The target was an OmpR/PhoB-type domain-containing protein from the Terrabacteria group: MSNTLCTAPVSLCKKCNSLDVDYFTRTVTNENGNIIHLTAKEFDLLYFLSSHKGQVFTKEQIYEKVWGYDNAPDASNLSSFIRKLRLKIEPHPDNPRYIITVWGVGYKFSGEEKP

The starting design was a 94-residue helical minibinder: MSNLPATPAAEAQANKLIREVNKTLDQMQAAVDKNAPASKFLALEAKYYKTMREAGKIMNKYKHYSDRMSPADDAIFDRYMKIKKKWRRKQAAQ

The two are predicted to dock like this:
Amino acid sequence: MSNTLCTAPVSLCKKCNSLDVDYFTRTVTNENGNIIHLTAKEFDLLYFLSSHKGQVFTKEQIYEKVWGYDNAPDASNLSSFIRKLRLKIEPHPDNPRYIITVWGVGYKFSGEEKP
Amino acid sequence: MSNLPATPAAEAQANKLIREVNKTLDQMQAAVDKNAPASKFLALEAKYYKTMREAGKIMNKYKHYSDRMSPADDAIFDRYMKIKKKWRRKQAAQ
């Protein structure tokens, strides 16, 4: 099931310059067409953020949405998950393109502006 | 967010705001420990968010500085969440 691969030249397909996150197959494909293997929680976190491109979520909101009310790990575990996720999906984890820190607030997935 | 280097003045102002955040966290911890009224805790929490937002305005102008300061942001949030969880438990018990 590879119907998410873009065949258009990169300069003509903006979507092909981003991660392809497929909820139904729970697969992540990078810009080079390589499948990135994520744990269940890593996928949930990426899917949540990438489903709301450009929207900033607080660390509290991320915990609630991904882990639920009282099952969230300590806050330092969120930053550790973000770091591990960046190591898997970012071409340059120290200068991330996809998962962007918003200091004092939380994180967003880089993308189009949301009204 | 830009890749502009942070100026010494911007870093000094951000550090001042971070000190204010830590002082507010001290006050929030004390309010929880002393079972202060919920209204006092919520006012301190609002001040915490306001001060963090002000610090973030500076930090978010400078991507490299913001990225370098991510551990400090995490440490502040870790402390806030521990205080908030204790407060919620005490509110539920009352």

Nothing was tested at the bench, so all structures and effects on binding here are a model's predictions.

The site took in two neighbouring parts of the target. One was a loop bearing W103 and G104, flanked by strand residues T101, V102 and V105. The other included helical residues K59, E60, Y63 and S79 and loop residues from Y69 to S76. At the start, binder residues I18, M52, M59, N60, M69 and D73 surrounded target W103. Binder D73 and D74 formed salt bridges with target K59, binder Y49 and Y80 hydrogen-bonded to target E60, and binder F77 lay across target K59, E60, Y63 and A75. Each mutant was made from, and compared with, the best design so far, called the incumbent.

K85I, in the binder's third helix, ranked better than the starting design and became the incumbent. The lysine had formed a salt bridge with target D74, whereas the isoleucine only grazed target Y63, Y69 and A72. Elsewhere, binder F77 gained packing against target L78, and binder D74 lost its hydrogen bond to target S79. An exposed salt bridge often contributes little because water already satisfies both charges, so a compact nonpolar residue may have suited this partly aromatic edge better.

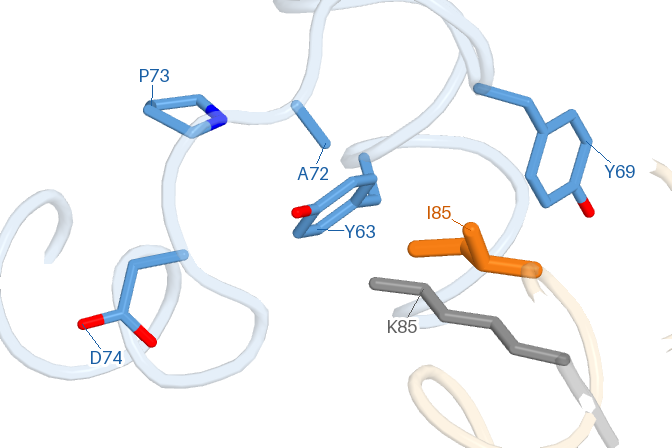
K85I, with the old side chain in gray, the new one in orange, and target Y63, Y69, A72, P73 and D74 in blue. Here and below, any dashes link polar atoms that lie close in one sampled model; the text counts only contacts that most of the models share.

The S70E mutant also ranked better, and the incumbent became S70E/K85I. From its place in the third helix, the serine had made only glancing contact with target W103. The longer glutamate reached target R86 for a salt bridge and both hydrogen-bonded to and packed against target T101, while binder S66 settled against W103. Added reach and a complementary charge probably explained the gain.

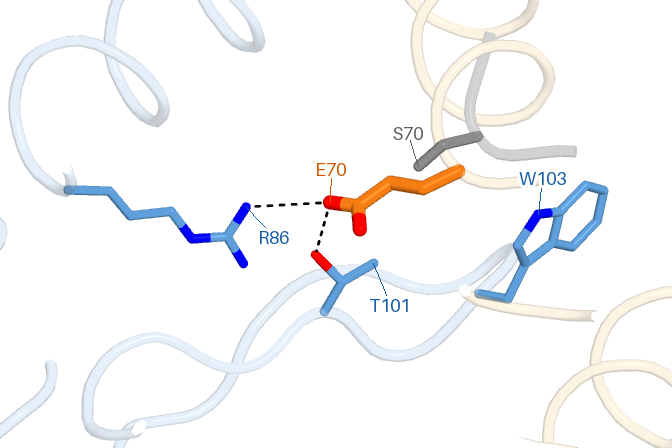
S70E beside target R86, T101 and W103.

With I18L, in the first helix, the design ranked worse, so isoleucine stayed. Both side chains rested against target W103, and the contacts did not account for the difference. Leucine branches one carbon farther from the backbone, which may have changed the fit against the ring or within the binder.

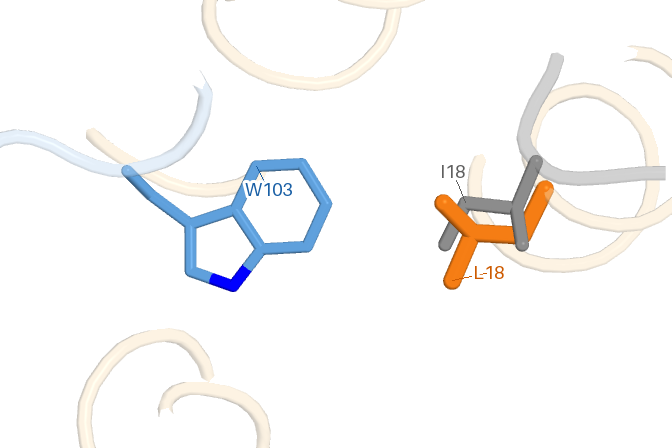
I18L next to target W103.

D73P ranked far worse and was dropped. This third-helix aspartate had held target K59 through a salt bridge and a backbone hydrogen bond, leaned on target W103, and hydrogen-bonded to the backbone of target G104. The proline mutant could not be placed reliably on the target, leaving no new contacts to read. Proline lacks both the charge and a backbone NH, so it plausibly distorted the helix as well as removing a link between the two parts of the site.

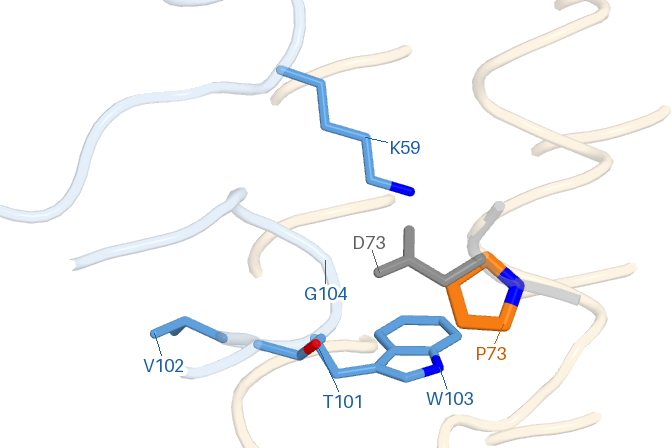
D73P with target K59, T101, V102, W103 and G104.

Near the end of the third helix, R88F left the ranking about the same and was not kept. Arginine and phenylalanine each lay against target Y69. An aromatic ring apparently offered that tyrosine nothing beyond what the long, flat-tipped arginine already supplied.

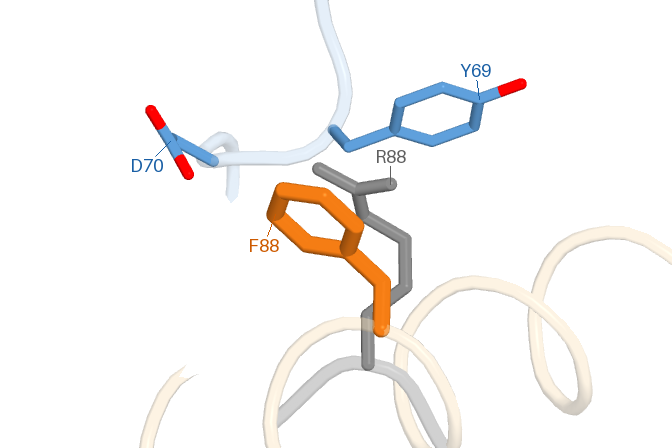
R88F near target Y69 and D70.

G56M, in the second helix, ranked far worse than the incumbent. The glycine had sat at the very edge of target W103. Methionine reached target V105, but binder N60 lost its packing against target V102 and W103. The absence of a side chain probably let this helix approach the target loop closely, and a new hydrophobic contact did not make up for crowding it.

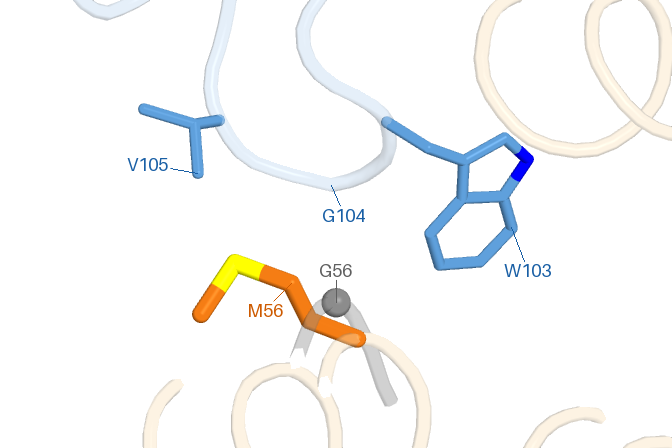
G56M alongside target W103, G104 and V105.

One position earlier, A55M ranked worse. The alanine had touched target W103 with its small side chain, while the methionine found no lasting partner on the target and the binder shifted position. Binder I18 came away from W103, and binder M52 from both W103 and G104. Binder E70 and M81 gained packing on target W103 and E60 respectively, but binder D78 moved near the like charge of target D74. The pocket around the tryptophan seemed to lack room for the larger residue.

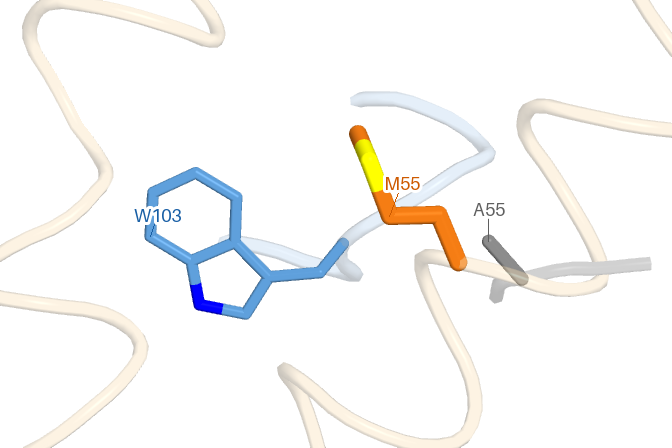
A55M and target W103.

The F77M mutant ranked worse as well. In the incumbent, this third-helix phenylalanine spread over target K59, E60, Y63 and L78; methionine kept only K59. Binder D73 also lost its backbone hydrogen bond to K59, and binder S66 left target W103. New packing by binder M81 on target E60 and binder I85 on target Y69 did not compensate. A flexible chain probably could not cover this patch as a broad, rigid ring did.

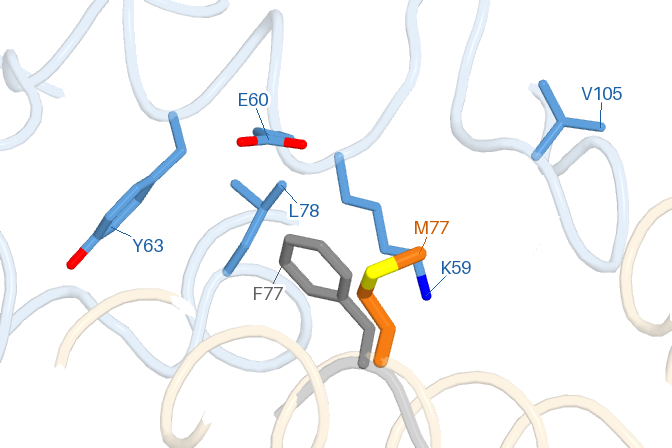
F77M among target K59, E60, Y63, L78 and V105.

D73S ranked worse, and the aspartate was retained. Serine still touched target W103 and hydrogen-bonded to target K59, but the salt bridge and the bond to the target G104 backbone were gone. Binder E70 also lost its polar links to target R86 and T101. Although binder Y49, D74 and D78 picked up contacts with target T58, S79 and S76 respectively, a short neutral hydroxyl appeared to be a poor substitute for the carboxylate.

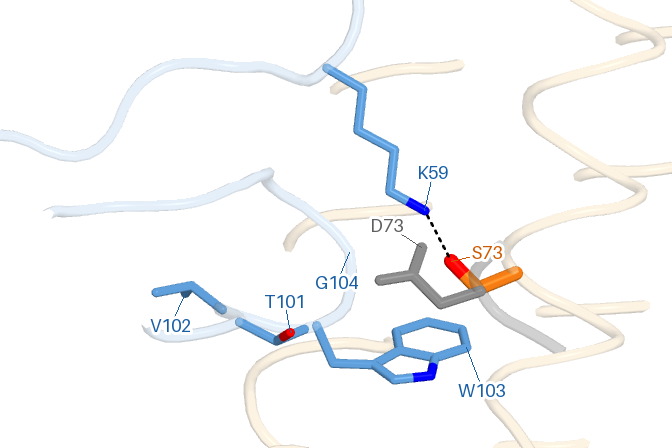
D73S shown with target K59, W103 and G104.

Introducing F77D gave a worse ranking. The aspartate packed only against target K59, giving up target E60, Y63 and L78. Binder M81 traded target Y69 for E60 and A75, and binder S66 lost contact with target W103. Lost nonpolar coverage was a likely cause, as with methionine, and a negative charge near target E60 may have added to the cost.

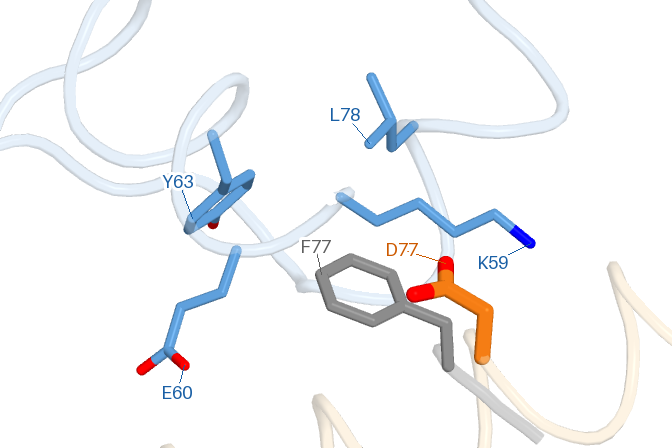
F77D facing target K59, E60, Y63 and L78.

M69F, early in the third helix, ranked far worse. The backbone hydrogen bond from this position to target W103 survived, but phenylalanine did not reproduce the methionine's packing on the tryptophan, and binder S66 lost its packing there too. Methionine can bend around a neighbouring ring, and the stiffer phenylalanine presumably could not fit the same space. An aromatic target residue does not always call for an aromatic partner.

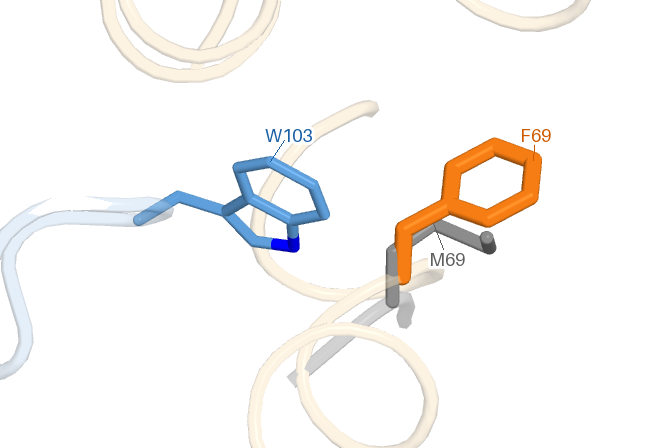
M69F beside target W103.

F77Y ranked worse than the incumbent. Tyrosine stayed against target K59 and E60 and added a hydrogen bond to the E60 backbone, but no longer packed with target Y63 or L78. Binder S66 and M81 also lost their packing on target W103 and Y69 respectively. Satisfying the hydroxyl may have drawn the ring away from the nonpolar part of the patch, which suggested that aromatic character alone was not enough.

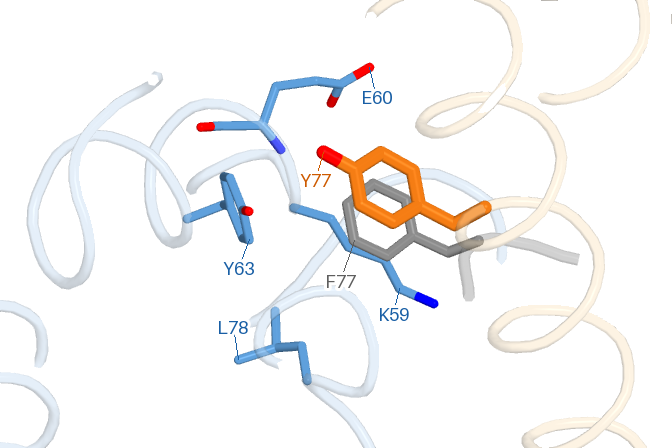
F77Y with target K59, E60, Y63 and L78.

In the second helix, M59V ranked better and was carried forward, making M59V/S70E/K85I the incumbent. Valine packed against target W103 as methionine had, and the only other change was that binder S66 no longer did so. The contacts therefore left the gain unexplained. One possibility is that a short side chain with few conformations lined the pocket while giving up less freedom of movement.

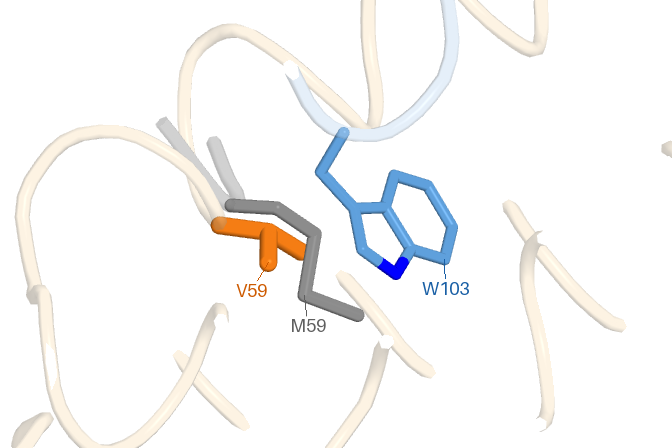
M59V next to target W103.

The I85R mutant ranked worse, so isoleucine remained. Where the isoleucine had brushed target Y63 and A72, arginine restored the salt bridge to target D74, and binder D74 regained its hydrogen bond to target S79. Farther away, binder A55 lost its packing on target W103, binder K63 its hydrogen bond to target N95, and binder E70 its salt bridge to target R86. Both lysine and arginine had now ranked below isoleucine here, perhaps because pairing with target D74 favored a poorer seating of the rest of the binder.

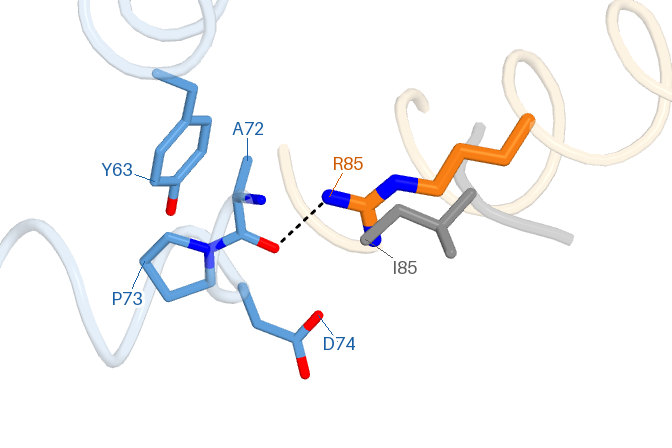
I85R near target Y63, A72, P73 and D74.

With F77N, the design again ranked worse. Of the phenylalanine's partners, asparagine kept only target K59. Binder D78 gained a hydrogen bond to target S79, and binder M81 and K82 gained packing on target E60 and S76 respectively, without making up the loss. Because this neutral residue also fell short, charge alone was unlikely to explain the aspartate result. Every replacement at this position had lost target Y63 and L78.

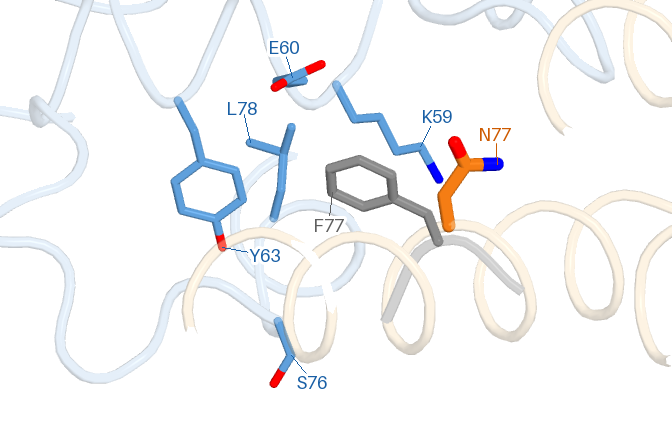
F77N among target K59, E60, Y63, S76 and L78.

D73A ranked worse and was set aside. Alanine preserved the packing on target W103 but none of the polar bonds to target K59 or G104. As with serine, binder E70 lost its links to target R86 and T101. Binder K63 also lost its bond to target N95, while binder D78 gained packing on target A75. The aspartate thus seemed to help position its neighbours in addition to making its own contacts.

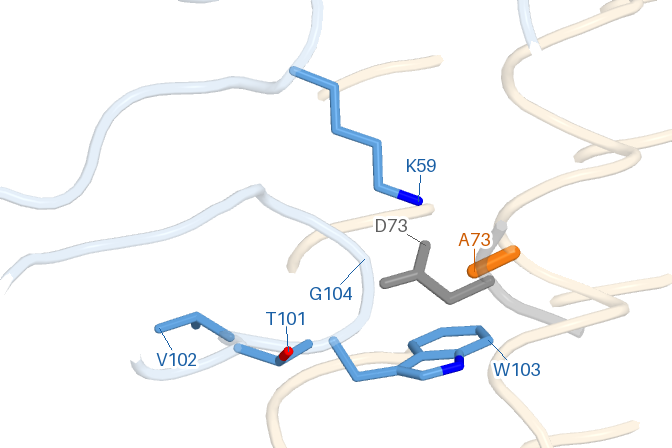
D73A alongside target K59, T101, V102, W103 and G104.

R53F, in the second helix, ranked about level with the incumbent and was not adopted. Arginine had skimmed target T58, G104 and V105, and phenylalanine merely skimmed the latter two. The position was probably too peripheral for the added hydrophobic surface to become buried.

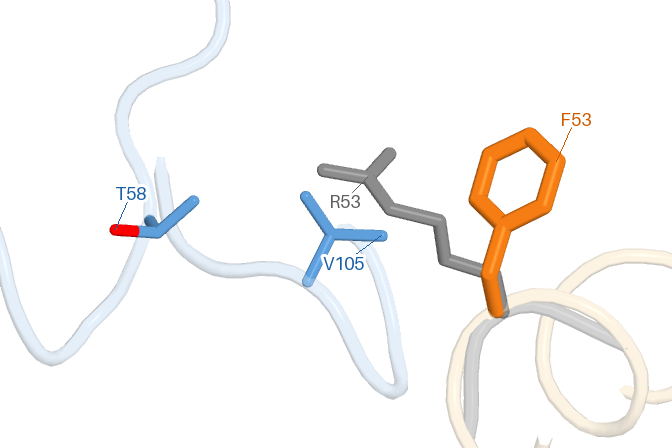
R53F near target T58 and V105.

The ranking was essentially unchanged by D33E, and the incumbent stood. Neither acid made a persistent contact with the target from this first-helix position, consistent with the little effect expected of a conservative mutation away from the interface.

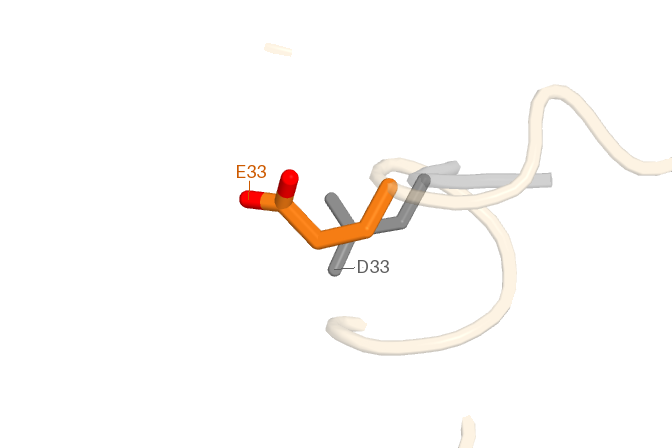
D33E, with no target residue close enough to be drawn.

R88K likewise ranked about the same and was not kept. Lysine lay against target Y69, just as arginine and phenylalanine had. This contact apparently needed only a reasonably large side chain, whether charged or aromatic.

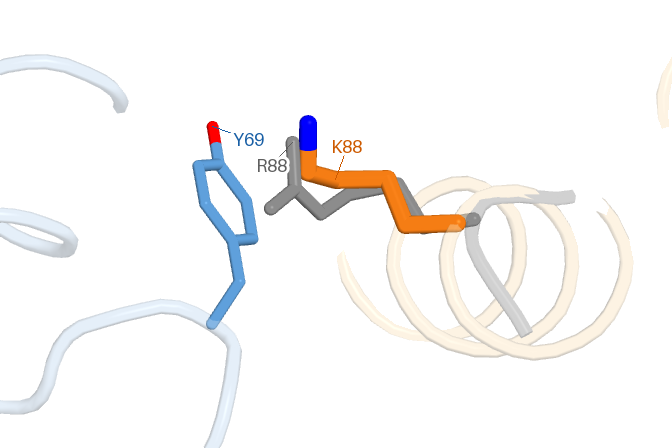
R88K beside target Y69.

The best design overall was M59V/S70E/K85I, which ranked far better than the start and had a confidently predicted interface: MSNLPATPAAEAQANKLIREVNKTLDQMQAAVDKNAPASKFLALEAKYYKTMREAGKIVNKYKHYSDRMEPADDAIFDRYMKIKIKWRRKQAAQ

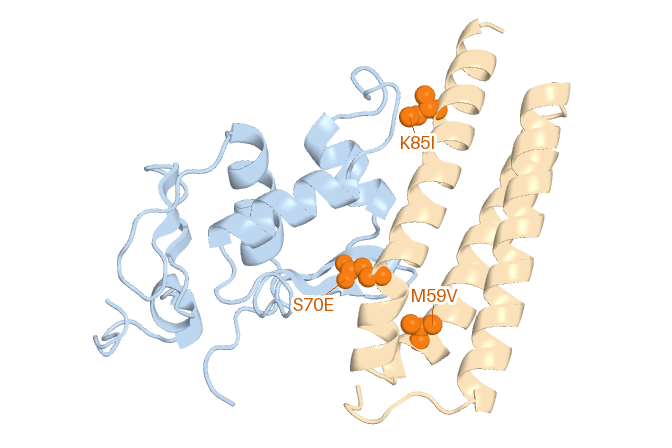
The whole final complex, with the target in pale blue, the binder in pale orange, and the side chains changed by M59V/S70E/K85I as orange spheres.

Against this target, the predictions favored a closely fitted pocket around target W103, lined by binder I18, M52, A55, V59, N60 and M69. Shape appeared to matter as much as hydrophobicity. The preferred residues were branched isoleucine at 18 and valine at 59, small alanine at 55 and glycine at 56, and flexible methionine at 69. Beside the pocket, the predictions favored acids, with binder D73 joining target K59 to the G104 backbone and binder E70 reaching target R86 and T101. On the helical patch, they favored phenylalanine at binder position 77, covering target Y63 and L78, and a nonpolar residue at 85. Binder Y49, Y80 and K84 supplied polar partners for target E60, and binder D74 for target K59, although these were never varied. Binder positions 33, 53 and 88 tolerated the substitutions tried.

The binder changes to avoid, by these predictions, were added bulk at 55 or 56, phenylalanine at 69, leucine at 18, loss of the aspartate at 73 (above all to proline), a smaller or more polar residue at 77, and a positive charge at 85, even though it could form a salt bridge.